# Editing a minibinder for a bacterial DUF35 protein

The target is a bacterial DUF35 domain-containing protein.

Target sequence: MKNISFPEPTITPTSQPFWDKINQQQFYLPQCQDCKKWIFYPREHCPHCFGSELTWKQASGEGRLKTWSIVHRAGHPAWQEKVPYVVGIVELEEGPSLLTHLLIDNQQLRYQLPVTISYQQLDERYLPFFKKKGD

Starting minibinder: GNYYERFAKFFQGGHPWIPADDPEAIRNIARMLREHIERGDLDVDPDYRDYYLKELEEIEREFQ

The two are predicted to dock like this:
Amino acid sequence: MKNISFPEPTITPTSQPFWDKINQQQFYLPQCQDCKKWIFYPREHCPHCFGSELTWKQASGEGRLKTWSIVHRAGHPAWQEKVPYVVGIVELEEGPSLLTHLLIDNQQLRYQLPVTISYQQLDERYLPFFKKKGD
Amino acid sequence: GNYYERFAKFFQGGHPWIPADDPEAIRNIARMLREHIERGDLDVDPDYRDYYLKELEEIEREFQ
């Protein structure tokens, strides 16, 4: 019997819109309205052109795998039965990269593997994992 | 330290899926983060970029 909840993300005022959309199975990121570049880390000004108009826009959820690490011992008891699991960096079609969990068999992991977002429900919330495109 | 919490700060105030108690995974994740921040591939708070790079480098040394 599992009596331990999965850890929840620490949500701040700046990250609230991201997590609200994830719970609706939608992937939103800030986009600068001046230069149109996409941004992952929330901030007041665009790091590319210093514009101040950042708007949350729906992103594709599509990307390519850059690198990964296989985790054999969980950092939280709720994840212990999930080992081994894969964590990696995905470069999104929109440009930004992010660290995420990968639902990909170890033998299929390779540089530039096409991946797509997969919303996984753990307890009462969705989390943004990535899976091999086409799965 | 608590590596779960230390890695979570690189993403919008936390992400629960970052492992904390696997030395090999901690080293590899720290290396991945440092390399991508250095290359400009991974977006982080610019006010803390150098601090984060130093912390990640320290983690990598602890688990070499």

Every structure and every change in binding described here is a computational prediction, unconfirmed by measurement.

## The binder's loops and helix 2

Is predicted binding lost with Q12N? No, it is preserved. In the binder's long first loop, Q12 rests against target S15, F18 and P42 and hydrogen-bonds with S15 and the F40 backbone. The shorter asparagine lies against target F40 and P42, and its backbone bonds to W19 instead. The exchange seems even, and the starting sequence remains the working design.

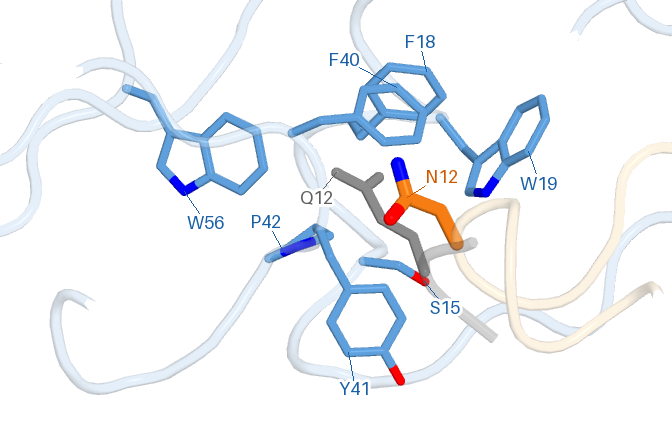
Q12N near target S15, F18, W19, F40 and P42, with the old side chain gray, the new one orange and target residues blue. The close-ups each come from a single predicted structure, whose polar contacts are dashed; the text follows the consensus of the predictions, so the two can differ.

How does F11M with D43K compare with the working design? Its predicted affinity falls short, so neither edit stays. Binder F11 sits on a hydrophobic patch of target F40, L98 and L99, while binder D43, in the loop after helix 2, forms a salt bridge with target R43. The variant has no reliable modelled placement. Lysine could repel that arginine and methionine could fit the patch less well, but the effects cannot be separated.

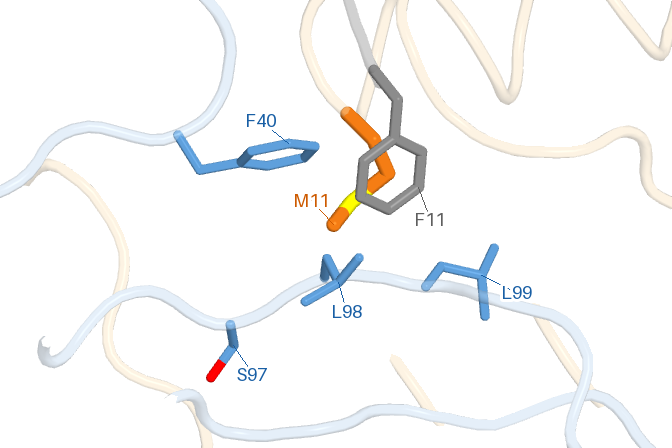
F11M beside target F40, S97, L98 and L99.

Suppose F11L with A25R makes a better binder: do the predictions agree? They disagree, rating it far worse, and the pair is dropped. Leucine removes the aromatic ring from the same patch, and arginine puts a long, charged side chain where the small A25 of helix 2 meets target V71. Crowding there is plausible, though the variant's position is too uncertain to tell.

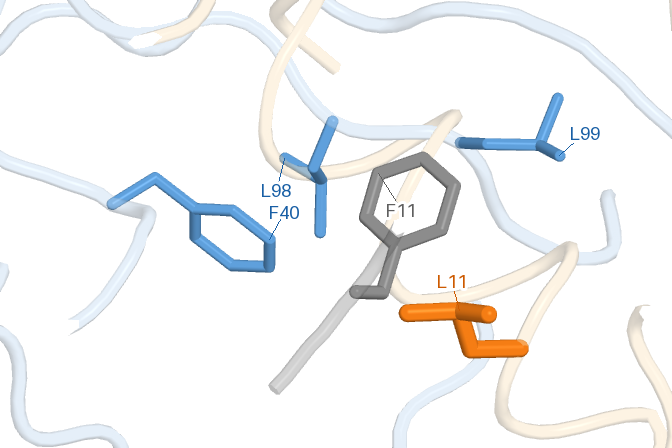
F11L near target F40, L98 and L99, with the variant laid onto the earlier design's pose.

Is the D22E variant a poorer binder? No, it is predicted to be equivalent, and D22 stays. At the end of the long loop, either acid hydrogen-bonds to the backbone of target H72 and R73, which probably explains the tolerance. Glutamate leans on target V71 and H72 rather than R73, and binder D41 loses its backbone bond to target S97.

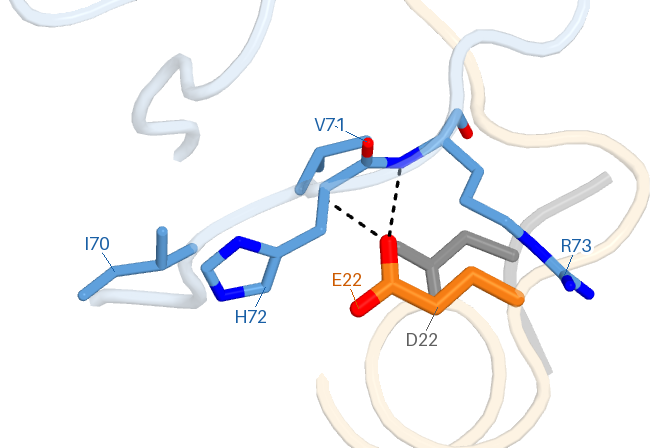
D22E alongside target I70, V71, H72 and R73.

What do Q12H and W17P together do to recognition of the target? In the prediction it looks essentially the same, and neither is kept at this step. Histidine retains glutamine's neighbors and extends to target W19 and Y41. In mid-loop, binder W17 lies against target W79, T100 and H101; proline gives those up for contact with V87 and a backbone bond to Y85. The large tryptophan appears replaceable here.

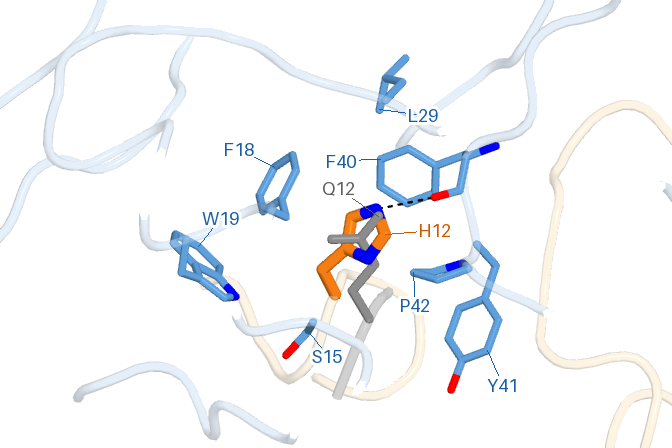
Q12H among target S15, F18, W19, F40, Y41 and P42.

Does predicted binding decline with P16A and D43E? No, it holds level, leaving the working design unchanged. Alanine loses binder P16's contact with target P7, and binder Q12 leaves target F18. Glutamate exchanges the salt bridge to target R43 and the bond to the Y41 backbone for hydrogen bonds to H48 and the F40 backbone. The new polar partners may compensate.

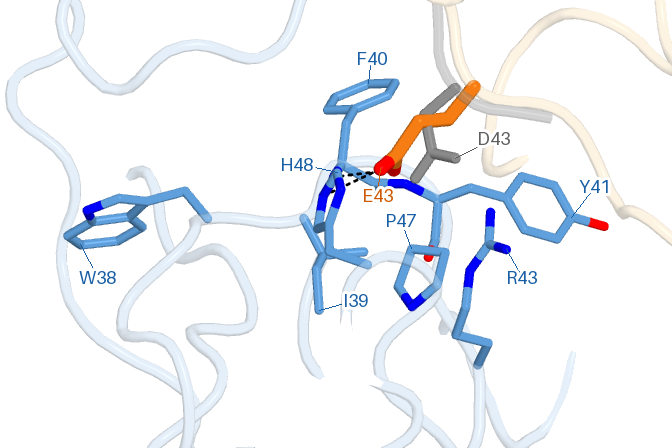
D43E near target F40, Y41, R43 and H48.

## The long loop along the target's surface

Where does F11H with Q12T stand against the working design? It matches it closely in predicted affinity and is not adopted. Histidine leaves the hydrophobic patch and only grazes target T10, F40, Y41 and P42. Threonine moves to target Y41 and L99, while binder H15 picks up target L127. This rearrangement may make up for the missing phenylalanine.

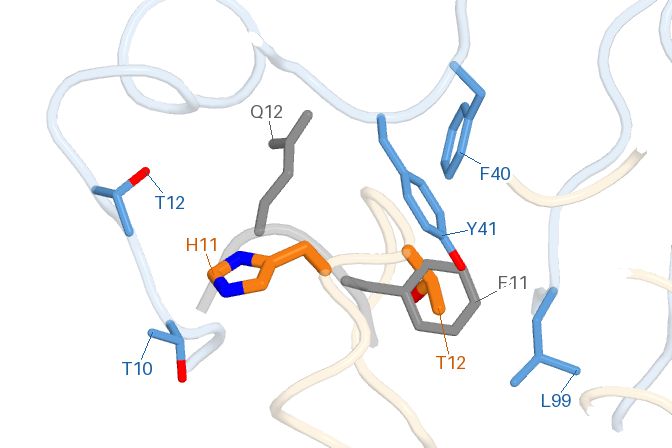
F11H and Q12T near target T10, T12, F40, Y41 and L99, with the old binder laid onto the new pose.

Would it be fair to call W17E a better binder? No, it is predicted to be about equal, so W17 stays. Glutamate keeps the contact with target W79 and the backbone bond to H101, and adds contact with Y85 and a hydrogen bond to the G75 backbone. Such a different side chain faring equally suggests that the indole ring is dispensable.

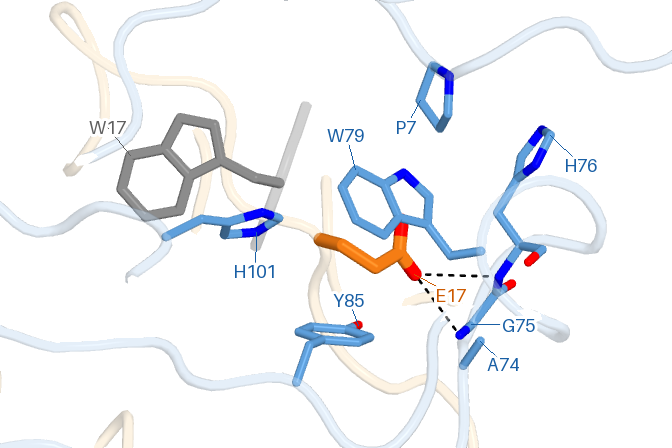
W17E near target G75, H76, W79, Y85 and H101.

Do Q12H and H15P make a poorer binder? No, a better one by prediction, and both enter the working design. H12 keeps glutamine's contacts and also rests on target F40. Binder position 15 has no lasting target contact before or after, but binder W17 gains target W19, and binder I18 gains V87 and H101, while binder P19 leaves V71. Proline may help by restricting the loop's shape, though neither edit is tested alone.

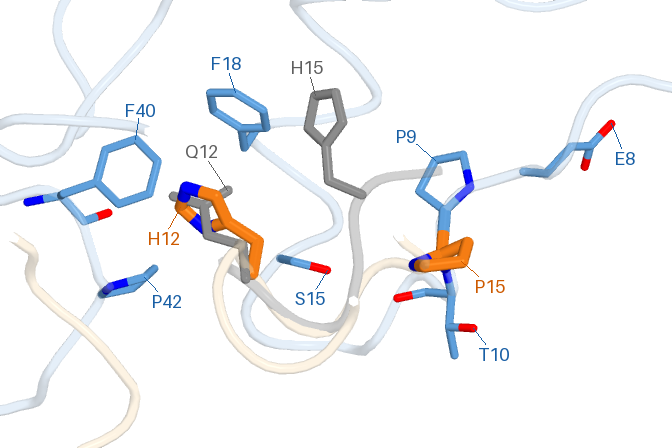
Q12H and H15P with target E8, P9, T10, S15, F18, F40 and P42.

How is recognition affected by I18L with D21P? It is predicted to suffer badly, and both are discarded. Binder I18 nestles against target V87, L99 and H101, while binder D21 holds target R73 through a backbone hydrogen bond and a salt bridge. Proline has neither a charge nor a backbone NH, and leucine branches differently from isoleucine. Either could matter, and no trustworthy complex emerges to settle it.

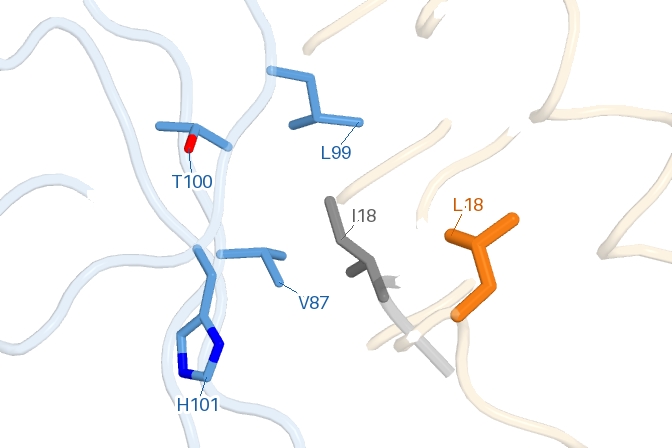
I18L beside target V87, L99, T100 and H101.

Is predicted binding lost with G13L? Yes, it declines, so glycine remains. Binder G13 merely brushes target T10, whereas leucine reaches F18, W19 and F40. Next door, binder H12 gains target Y41 but loses F18 and its hydrogen bonds with S15 and the F40 backbone. Leucine suits these aromatic neighbors chemically, but this version of the loop may accommodate it poorly.

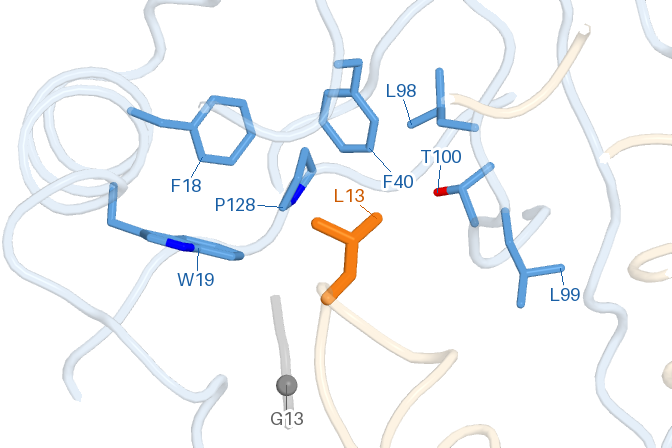
G13L near target F18, W19 and F40, with the old binder laid onto the new pose.

## The target's aromatic patch and central strands

How does L33I with D45H measure up to the working design? It falls far short in the prediction and is set aside. Binder L33 in helix 2 touches target L99, and binder D45, in the following loop, lies against target Y41 and hydrogen-bonds to it. Isoleucine is less comfortable in a helix, and histidine may not reproduce that bond. Without a dependable structure, both explanations remain guesses.

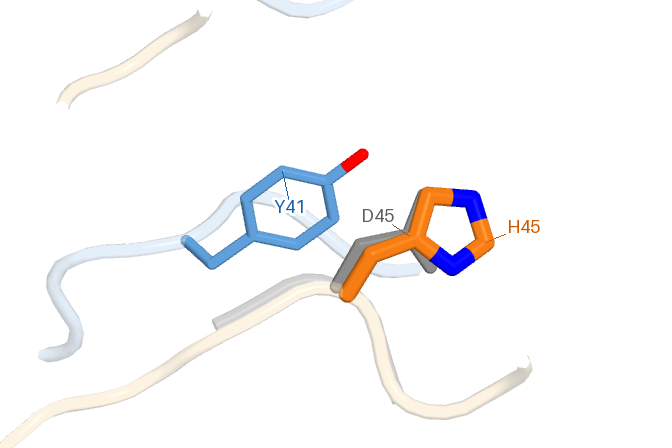
D45H next to target Y41.

Suppose G13L with W17P makes a better binder: do the predictions agree? They do, and both join the working design. Leucine replaces glycine's glancing contact with a seat on target S15, F18, F40 and P42. Proline surrenders tryptophan's contacts with target W19, H101, L127, P128 and F129 and touches P7, while binder P15 settles onto target L99 and T100. Binder H12 again trades target F18 for Y41.

Since G13L alone is predicted to hurt this same design, W17P changes the result. Removing the bulky tryptophan may let the loop seat leucine differently.

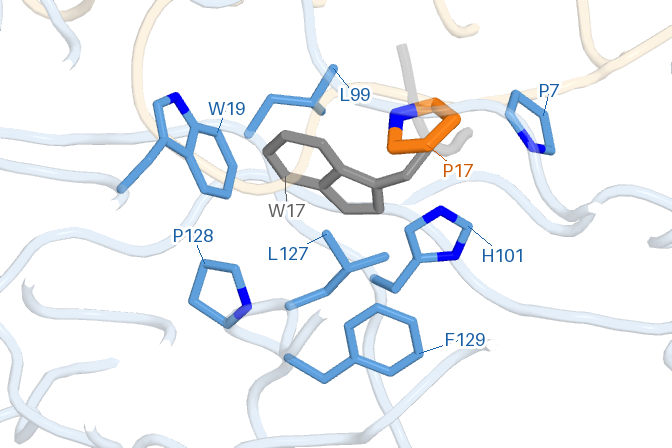
W17P with target P7, W19, L99, H101, L127, P128 and F129.

Is the variant with L13W and D45E a poorer binder? Yes, by prediction, and it is not kept. Tryptophan retains leucine's neighbors, adds target T14, Y41 and W56, and hydrogen-bonds to the F40 backbone. Glutamate engages target Y41 just as aspartate does. These contacts do not explain the decline, a reminder that touching more of the target need not help.

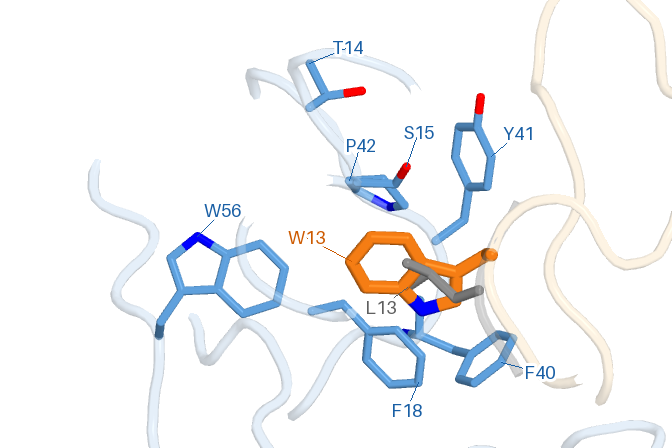
L13W among target T14, S15, F18, F40, Y41, P42 and W56.

What happens to recognition with L13T and P17A? It is predicted to suffer, so L13 and P17 stay. The smaller, polar threonine keeps target F18 and F40 but loses S15 and P42. Alanine moves from target P7 to W79 and Y85. Binder P15 and I18 both leave target L99, and I18 also leaves V87, so the cost may lie in poorer hydrophobic contact along the loop.

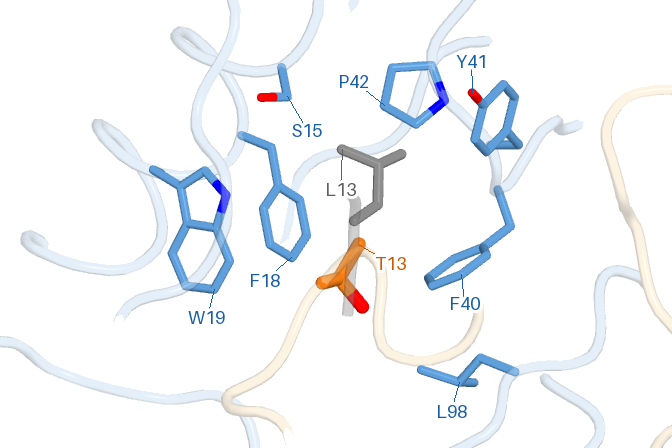
L13T near target S15, F18, F40 and P42.

Is predicted binding lost with F11G and L42A? Yes, it drops sharply, and the pair is rejected. Binder F11 now touches target L99, and binder L42, after helix 2, covers target I89, S97 and L98. Both edits strip away hydrophobic bulk, a likely cause, but the variant cannot be placed with confidence and neither edit is isolated.

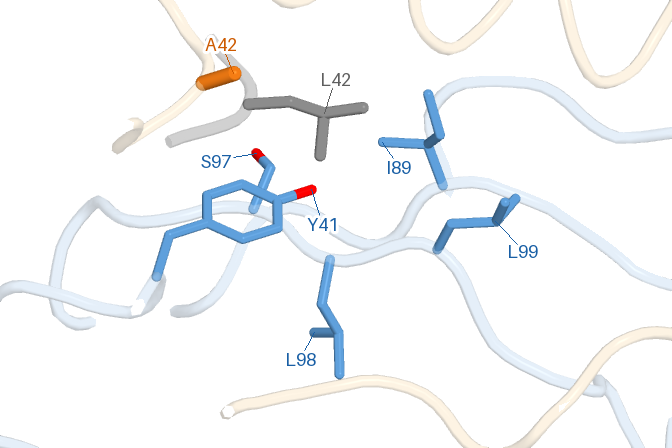
L42A beside target Y41, I89, S97, L98 and L99.

How does P16G compare with the working design? It outperforms it in predicted affinity and is carried forward. Binder P16 rests on target P9 and L127, whereas glycine only skims P9 and W19. The gains appear nearby: binder H12 shifts from target Y41 to T10 and T12, and binder L13 takes up Y41. A flexible residue between P15 and P17 may let the loop settle more comfortably.

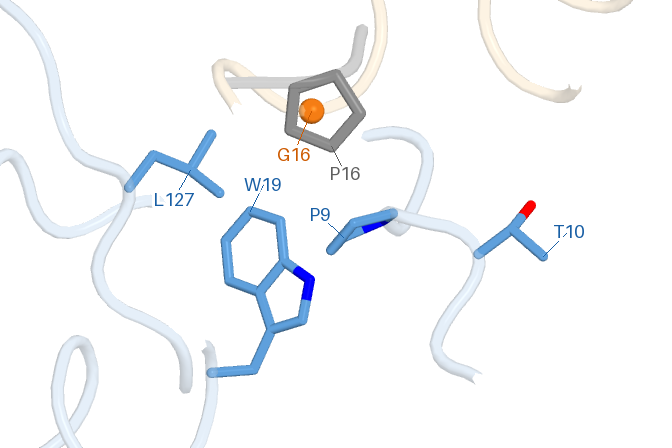
P16G near target P9, T10, W19 and L127.

Would it be fair to call A20V with L42I a better binder? Yes, the predictions favor it, and both edits go into the working design. Valine, like alanine, sits against target V71, but offers more hydrophobic surface. Isoleucine keeps target I89 and S97 and lets go of L98. Binder D43 gains target F40, while binder P19 loses its backbone bond to target G75. A snugger fit is plausible, though the credit cannot be divided.

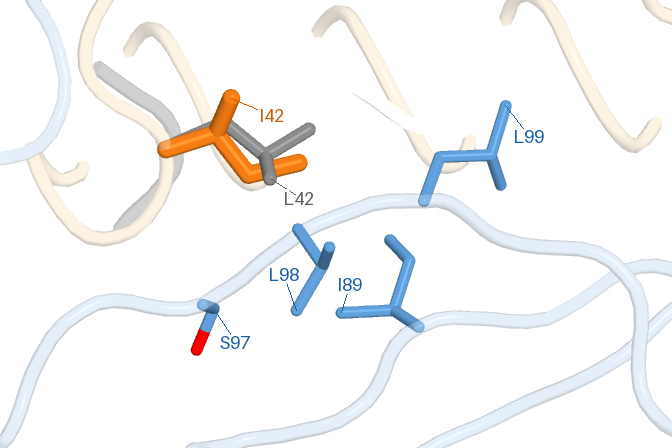
L42I beside target I89, S97, L98 and L99.

Is the I18R variant a poorer binder? Yes, it is predicted to be much poorer, and I18 stays. Isoleucine fits against target V87, L99 and H101; arginine makes only faint contact with Y85, and the binder shifts. Binder H12 loses its backbone bond to target W19, binder P15 leaves L99, and binder P17 leaves E8. This largely hydrophobic site probably cannot house a long, charged side chain.

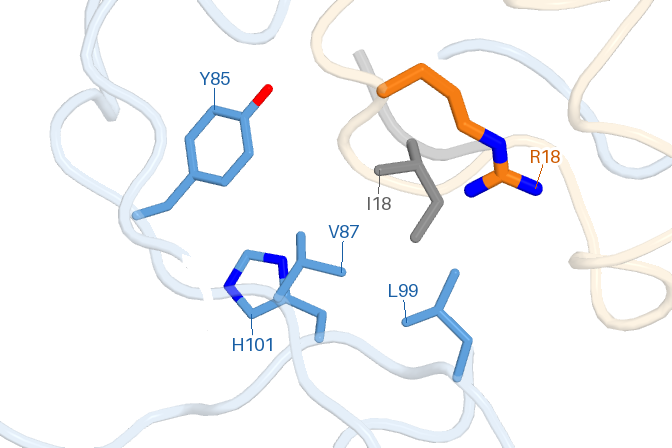
I18R near target Y85, V87, L99 and H101.

## The whole interface

The best design carries Q12H, G13L, H15P, P16G, W17P, A20V and L42I. It is predicted to bind far better than the starting design, with a confidently modelled interface.

Its sequence: GNYYERFAKFFHLGPGPIPVDDPEAIRNIARMLREHIERGDIDVDPDYRDYYLKELEEIEREFQ

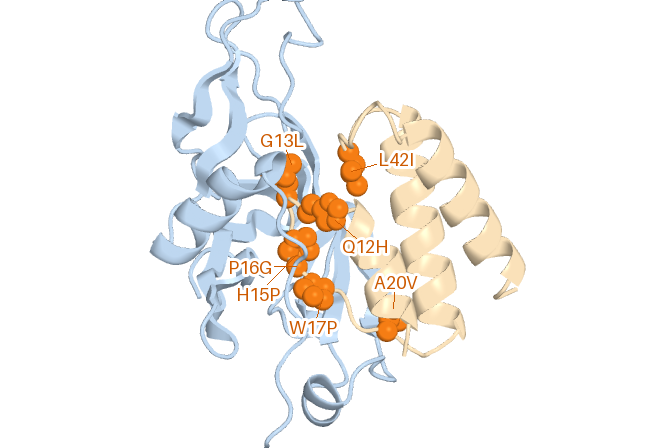
The final complex, with the target pale blue, the binder pale orange and side chains that differ from the start as orange spheres.

The predictions favor hydrophobic side chains across the target's central strands. Binder I18, against target V87, L99 and H101, has the clearest support. Binder F11, P15 and L33 also gather around target L99, while binder V20 and A25 meet V71. Binder I29 covers target V87, and binder M32 and I42 cover I89.

At target F18, F40, Y41 and P42, the favored arrangement is binder L13, with H12 beside it and P15, G16 and P17 shaping the loop. Leucine helps only in company with proline at 17, so these positions are best chosen together.

Around the edges, the modelled interface uses acids: binder D21, D41 and D43 pair with target R73, K66 and R43, and binder D45 hydrogen-bonds to target Y41. Glutamate is tolerated at binder positions 22 and 43.

Above all, the predictions argue against arginine at binder position 18. Evidence from paired edits is less certain, but it cautions against arginine at 25, proline at 21, lysine at 43, tryptophan or threonine at 13, L33I with D45H, and shrinking 11 and 42 together.